# Side-chain recognition between a minibinder and a Nocardia DUF4440 protein

The target was a DUF4440 domain-containing protein from Nocardia.

Target sequence: METQGFIDEIIDFHVAVTELFAGTAPDRAGAVDALLDRFDPEFTMITPVGGVLTKAGLRNLFQDGFGKTPDLVIDITEIVPIATTATSGLVRYAEFQRAGTDAILRRSTAYFVRAEGRVLWRHLHETFADS

Starting binder: QSRFQRLYDSLTPEEQEEFERFMRADPFAQVYLEQVRENAGEDPADEVLERYLRAFLRLYRRRNR

In silico complex, binder last:
């Protein structure tokens, strides 16, 4: 089912990004490239504080973020597909991040496109939320 | 003195400590701020910090009322 592919990507991406920031990926350059390959070339995002980032900006963040948070844990919940077609998907979800005893909740809306059988992040909008 | 610093100095010690925990829980914010500082300078970095501090205060004060 096309919807399941978008749901799976949300989960799989957050496993991969956790491994990058925790520094458990074996190859820094390879891990950064693998994460970036999940993104459409024209990807943009709105950060929880209203900043706008491009795919190039994400490369810089992943490069500098490698291994910076060894105890990072990310839990994804509340996944709700809003609208899907054979080639696109709009999905919202909640992201609970912990580093030790410190925790943050975000609620996010992600827009995906499908190209050559691959699910790509096209746009992401995040907000901070109360738990 | 920046808007960030004035706002931060106006907080209680507990609020300051909790803001620092909020920032530590967000690995994206730490790396993003460092890049803004390096690429654009201290003033743009303080503007971003002020946005994080205001977002934190909104959540913290709502939770603790």
């Amino acid at each position: 089912m096309e919807t399941q592919g978008f749901i799976d990507e949300i989960i799989d991406f957050h496993v991969a990004v956790t491994e990058l920031f925790a520094g458990t990926a074996p190859d820094r350059a390879g891990a950064v490239d693998a994460l970036l390959d999940r993104f459409d070339p024209e990807f943009t995002m709105i950060t929880p504080v209203g900043g706008v980032l491009t795919k190039a900006g994400l490369r810089n963040l992943f490069q500098d973020g490698f291994g910076k948070t060894p105890d990072l844990v990310i839990d994804i919940t509340e996944i709700v597909p809003i609208a899907t077609t054979a080639t696109s998907g709009l999905v919202r979800y909640a992201e609970f991040q912990r580093a030790g005893t410190d925790a943050i909740l975000r609620r996010s809306t992600a827009y995906f496109v499908r190209a050559e059988g691959r699910v790509l992040w096209r746009h992401l909008h995040e907000t901070f939320a109360d738990s | 003195q920046s808007r960030f610093q004035r706002l931060y100095d106006s907080l209680t010690p507990e609020e300051q400590e909790e803001f620092e925990r909020f920032m530590r829980a967000d690995p994206f914010a730490q790396v993003y701020l460092e890049q803004v500082r390096e690429n654009a300078g201290e003033d743009p970095a303080d503007e971003v910090l002020e946005r994080y501090l205001r977002a934190f205060l909104r959540l913290y004060r709502r939770r603790n009322r």

Nothing here was measured: every structure and every effect on binding is a computed prediction.

## 1. D26S, F28H and L59M

With these mutations, the complex was predicted to be far less stable, and no dependable binding mode emerged. The binder's loop residue D26 had formed a salt bridge with target R106, and F28, in helix 3, had packed against target T47, L53 and L61. L59, in helix 4, had touched target A129. Serine lacks the charge and histidine is more polar than phenylalanine, so either could have been costly. The starting design remained the incumbent.

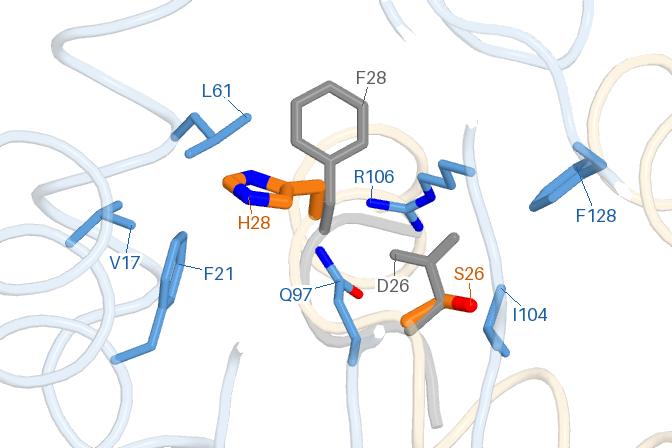
F28H and D26S near target F21, L61 and R106, with old side chains in gray, new ones in orange and target residues in blue. Each close-up shows one of several predicted models, with close polar atoms joined by dashes; some don't hold up in repeat predictions, and the text doesn't count them.

## 2. A29M and Q35N

Once these were engineered into helix 3, the target was predicted to find the binder a tighter partner. A29 had made no steady contact, whereas methionine reached target V49. The shorter N35 gave up target N60 but kept its packing on L61 and hydrogen bond to D64. Binder R51 also gained a hydrogen bond to the V49 backbone. A better grip around V49 was a plausible cause, although neither mutation was tested alone. This variant became the incumbent.

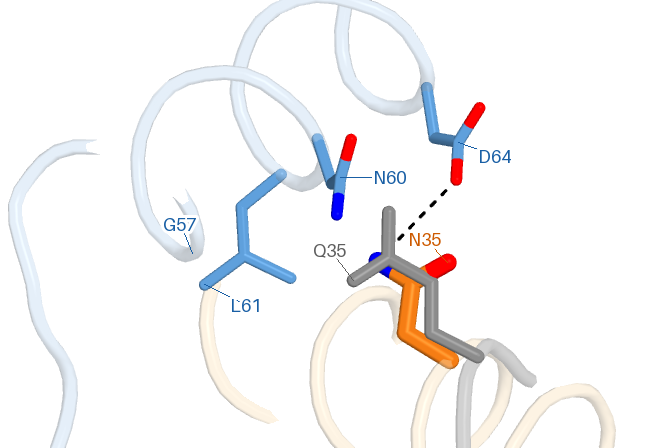
Q35N beside target N60, L61 and D64.

## 3. R24Y, R51V and L59I

This combination was likely a major setback, with no reliable placement on the target. Binder R24, in helix 2, had formed a salt bridge with target D102. In helix 4, R51 had packed on target V49 and bonded to its backbone, while L59 had lain against target F128, A129 and D130. Valine has no side-chain donor to replace that of R51, but the loss could not be assigned to one mutation. The incumbent stood.

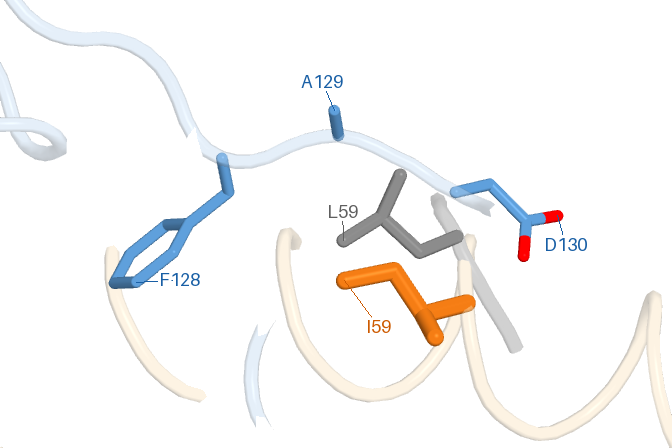
L59I beside target F128, A129 and D130.

## 4. Q16R, R24Y and L59I

With these adopted, the target was expected to be held more tightly. Binder Y24 traded the D102 salt bridge for packing on target T69, D71 and A99, a hydrogen bond to D71 and a backbone hydrogen bond to T69. Neighbouring A25 shifted its contacts toward target Q97 and R98. I59 retained only target D130, and position 16 made no steady contact before or after.

The tyrosine's contacts offered the most visible explanation. Because variant 3 also carried R24Y and L59I, suspicion there fell on R51V, though a benefit from Q16R could not be excluded. All three of the present mutations were carried forward.

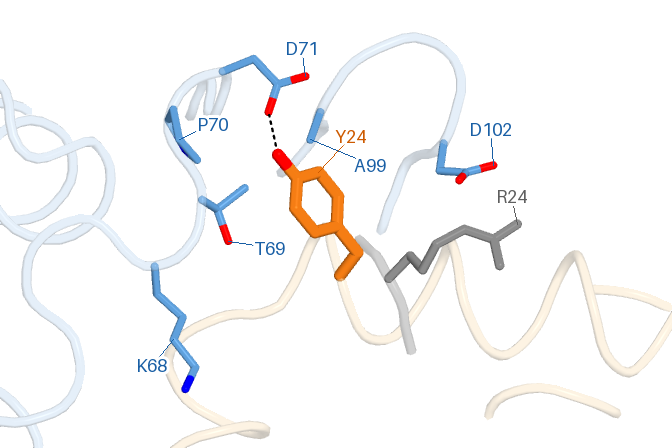
R24Y among target T69, D71, A99 and D102.

## 5. V31K, R58K and R63G

These mutations were expected to weaken the complex greatly, and the binder's position became uncertain. Its V31, in helix 3, had packed against target L61, D64 and K68, so lysine would bring a positive charge close to another. In helix 4, R58 had only grazed target D130, but R63 had hydrogen-bonded to the backbone of target A103. Glycine removes that side chain and tends to destabilize helices. None was retained.

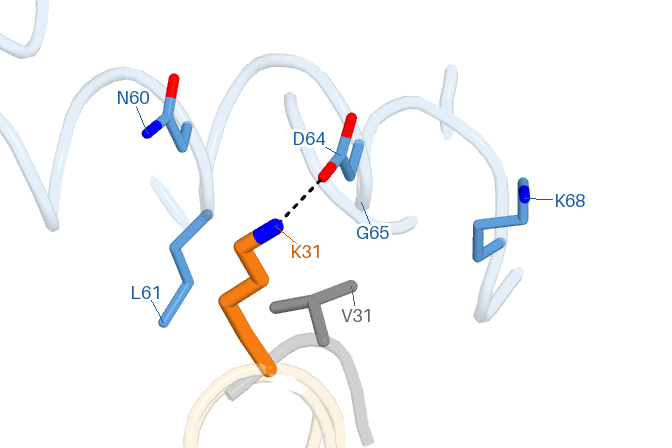
V31K beside target L61, D64 and K68.

## 6. R21N and Y24F

This variant was likely a much looser binder than the incumbent. Binder R21 had packed on target D102, which asparagine scarcely reached. F24 made no steady contact, losing all that tyrosine had with target T69, D71 and A99. Since the rings differ only by a hydroxyl, the bond to D71 may have anchored the tyrosine, although R21N could have contributed. Both were discarded.

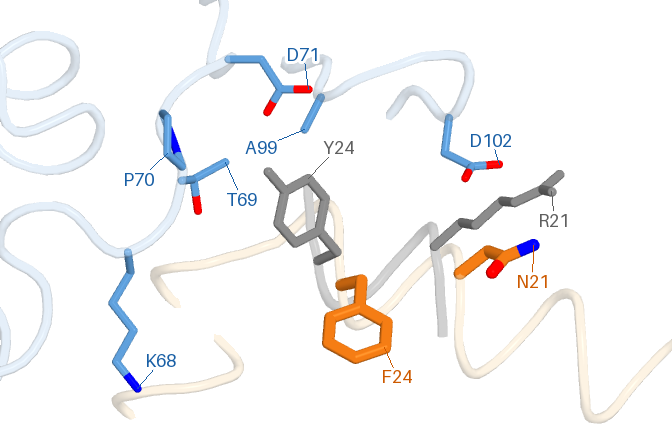
Y24F and R21N near target T69, D71, A99 and D102.

## 7. M23S, L33I and A55S

Given these mutations, the complex was predicted to be more stable. Binder positions 23, in helix 2, and 33, in helix 3, had no steady target contact in either form. In helix 4, S55 packed on target F128 as alanine had. Binder M29 gained packing on target P48, but the contacts otherwise did not explain the improvement. This variant became the incumbent.

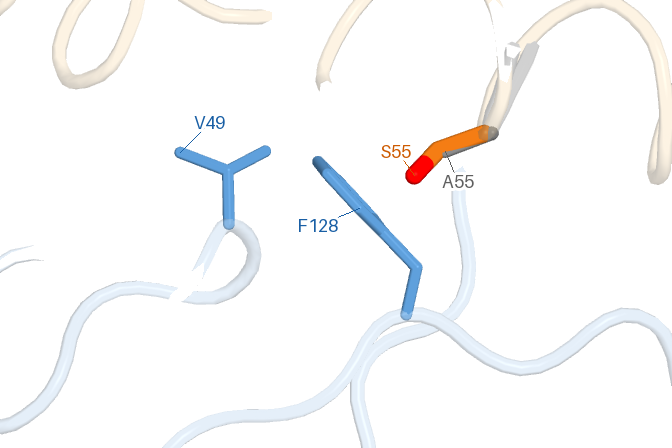
A55S beside target V49 and F128.

## 8. Y24N and P27Y

With these built in, the target was expected to find the binder a far looser partner. Binder N24 only brushed target A99 and D102. P27, at the start of helix 3, had packed on target F21, K68, T69 and L72. Tyrosine there lost K68 but reached I74 and Q97 and hydrogen-bonded to E95. Meanwhile, binder A25 and D26 lost their hydrogen bonds to target Q97. The larger ring may have displaced these neighbours, or the loss of Y24 may have released them. The incumbent was kept.

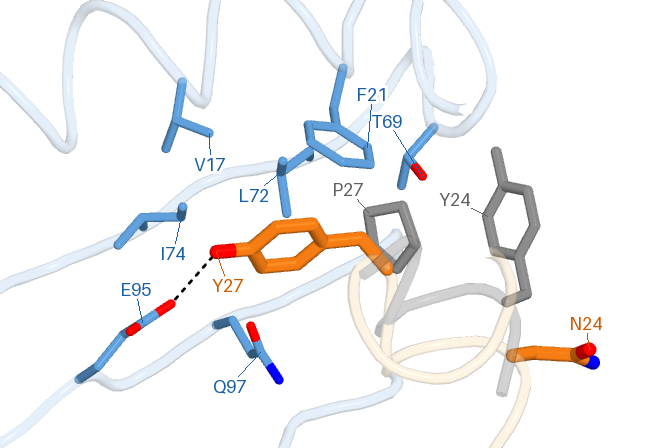
P27Y and Y24N near target F21, T69, L72, E95 and Q97.

## 9. N35G, R51Y and R62K

This set was likely a large step backward. Binder G35 lost the packing on target L61. Y51 still lay against target V49, but without the hydrogen bond to its backbone. K62, in helix 4, preserved the salt bridge to target D130, making it the least obvious culprit. Elsewhere, binder F28 lost target F21 and Y32 lost target L61, suggesting that the hydrophobic centre had loosened. The variant was set aside.

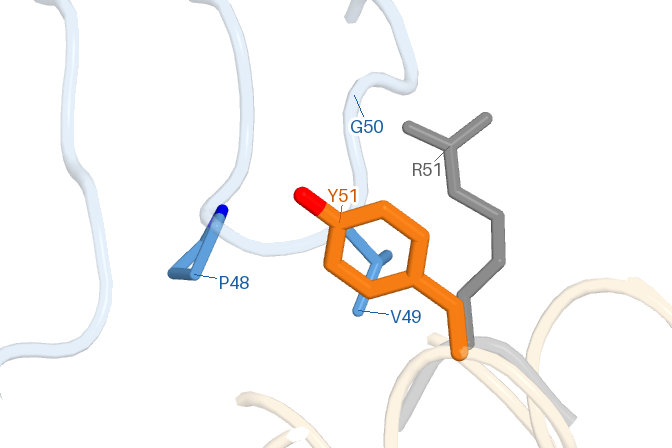
R51Y beside target P48, V49 and G50.

## 10. F22P, Q30M and R51I

If these were adopted, the model indicated, the target would be held much more weakly, in no well-defined arrangement. Binder F22 had packed on target I104, and Q30, in helix 3, on target K68. Proline would remove the aromatic ring and probably distort helix 2. Isoleucine at 51 suits a nonpolar neighbour such as target V49, but its side chain cannot bond to the backbone. The incumbent was unchanged.

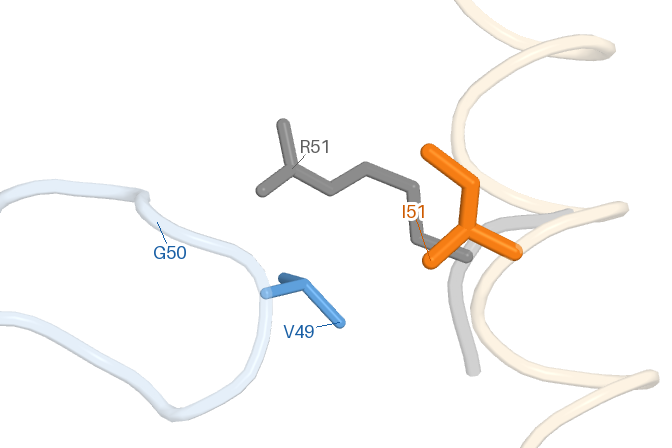
R51I beside target V49 and G50.

## 11. D26R, R51Q and I59R

These mutations were expected to destabilize the complex severely, and no trustworthy docked structure resulted. Binder D26 had hydrogen-bonded to target Q97, packed on I104 and paired with R106. Arginine would probably turn that attraction into repulsion. Q51 offered a shorter, neutral donor toward target V49. R59 might in principle have paired with target D130, which I59 had touched, but any benefit was not evident. None was carried forward.

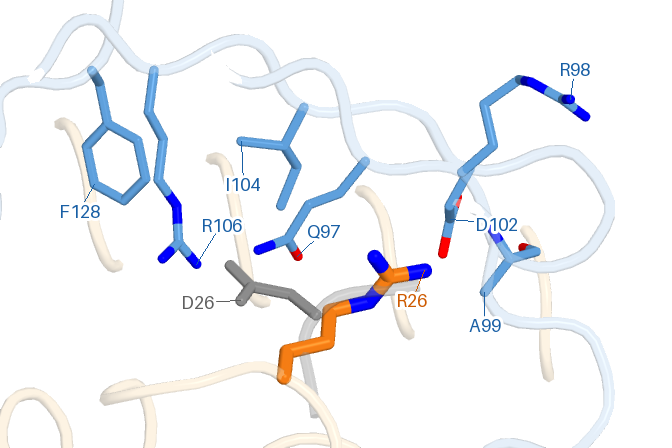
D26R near target Q97, I104 and R106.

## 12. D26E, Y32R and R51K

The computed result was a far looser binder than the incumbent, without a settled position on the target. D26E and R51K preserved charge but altered the reach and geometry of the groups facing target R106 and V49, respectively. Y32R put a charge where a ring in helix 3 had covered target T47, L53 and L61. That alone might have sufficed, so the conservative mutations could not be judged separately. The incumbent stayed.

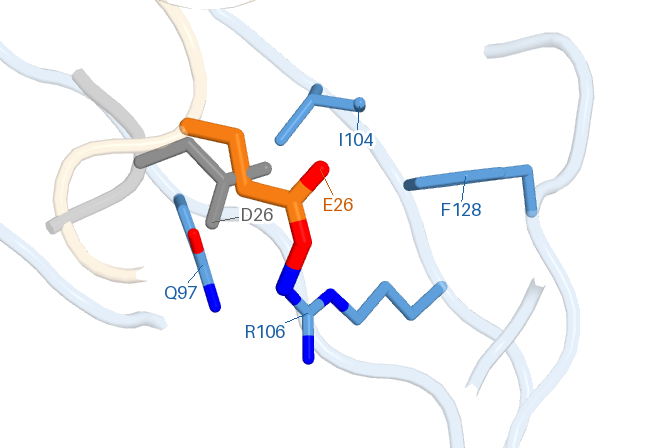
D26E near target Q97, I104 and R106.

## 13. Y24W, F28I and R63Q

A binder with these mutations was predicted to form a much less stable complex, whose geometry could not be established. Binder F28 had by now nestled among target F21, M45, T47, L53 and L61, a space that the shorter, branched isoleucine might fill poorly. Tryptophan lacks the hydroxyl that Y24 could offer target D71, and glutamine at 63 might fall short of the target's A103 backbone. All were dropped.

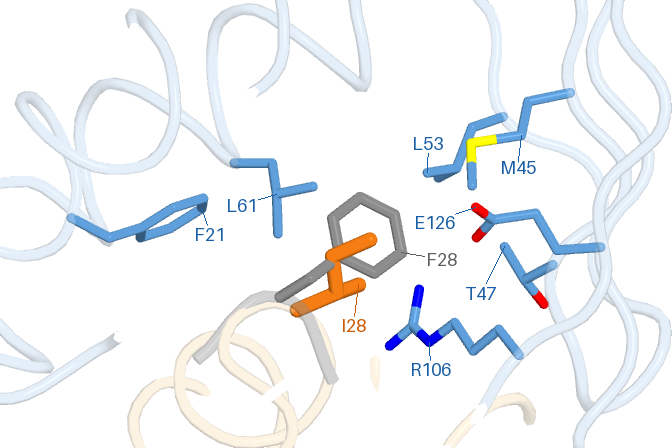
F28I among target F21, M45, T47, L53 and L61.

## 14. Y24R, F28M and I59L

So engineered, the binder was predicted to be a much weaker partner for the target. Its M28 kept only target F21 from the phenylalanine's pocket, suggesting that hydrophobicity without the ring's shape was insufficient. The other mutations restored starting residues: R24 hardly touched target A99, and L59 moved from target D130 to F128 and A129. Binder A25 and D26 again lost their hydrogen bonds to target Q97. The incumbent held.

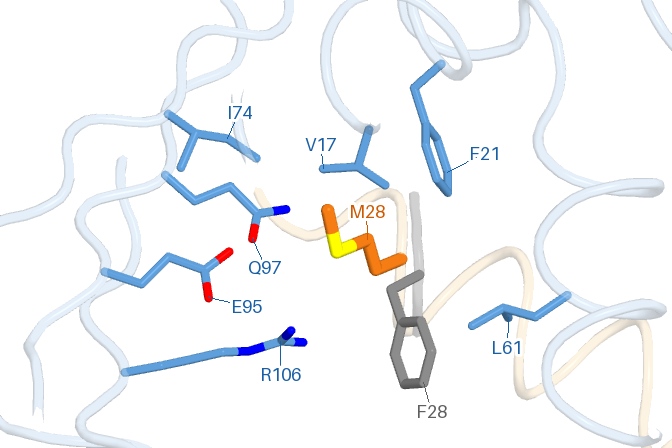
F28M near target F21, L61 and Q97.

## 15. F22R and D26Y

This pair was likely a severe setback, and it yielded no credible bound structure. Binder F22 and D26 had both packed on target I104. Arginine at 22 put a charge by that nonpolar side chain, while the bulky, neutral Y26 could not form the salt bridge to target R106. Either might have accounted for the result, and neither was kept.

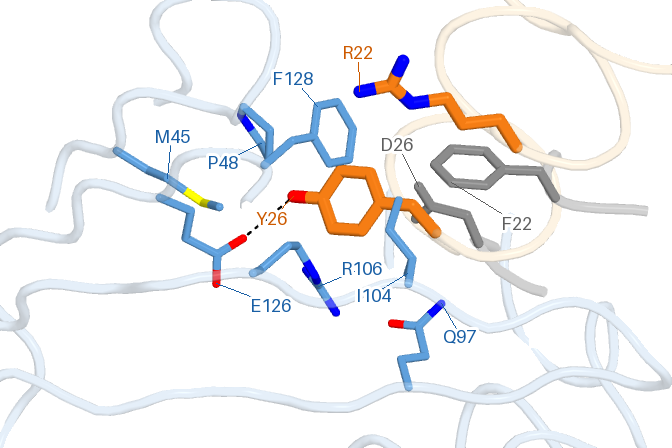
D26Y and F22R near target Q97, I104, R106 and F128.

## 16. Y24R and R51A

With this pair adopted, the predicted hold on the target was far weaker. Binder R24 again made only glancing contact with target A99, without the tyrosine's bonds to T69 and D71. A51 still packed on target V49 but lost the hydrogen bond to its backbone. Binder F28 also lost target F21, and M29 lost target P48, suggesting that the disturbance spread into helix 3. The incumbent was retained.

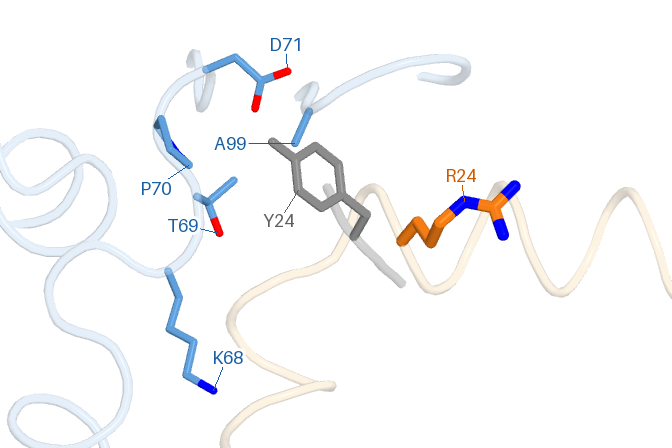
Y24R beside target T69, D71 and A99.

## The resulting design

Variant 7 was the best overall, with a confidently modelled interface and far better predicted binding than the start. It carried Q16R, M23S, R24Y, A29M, L33I, Q35N, A55S and L59I.

Final binder: QSRFQRLYDSLTPEEREEFERFSYADPFMQVYIENVRENAGEDPADEVLERYLRSFLRIYRRRNR

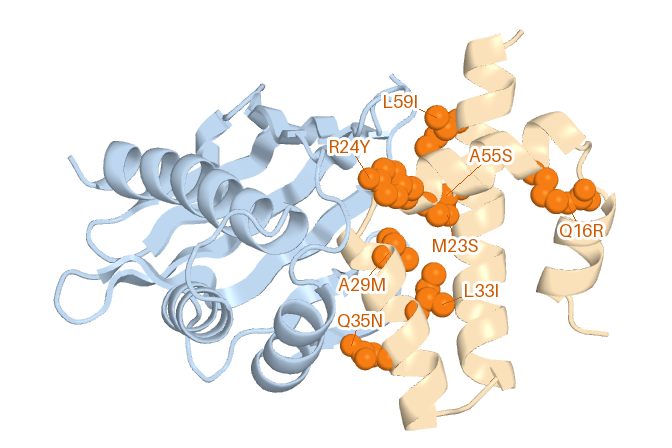
The final complex, with the target in pale blue, the binder in pale orange and side chains that differ from the start as orange spheres.

## What the target wants from a binder

Mutations always came in groups, so these preferences are inferences. The predictions favor a hydrophobic centre on helix 3, with binder F28 and Y32 covering the target surface around T47, L53 and L61. Compact P27 and V31 flank these rings, and M29 reaches target P48 and V49. Binder F22 and Y52 add aromatic packing on target I104 and F128, respectively.

Around this centre, the predictions favor specific polar partners: tyrosine at binder position 24 for target T69 and D71, aspartate at 26 for target Q97 and R106, and arginine at 51 for the target's V49 backbone. Binder R62 and R63 extend the interface to target D130 and A103. Every variant that replaced F28, D26, R51 or the acquired Y24 fared much worse in the predictions, even when the substitute was chemically similar.

The changes to avoid, on this computed evidence, are positive charges at binder positions 22, 26, 31 and 32, proline or glycine introduced into the contacting helices, and trading the polar anchors for packing alone.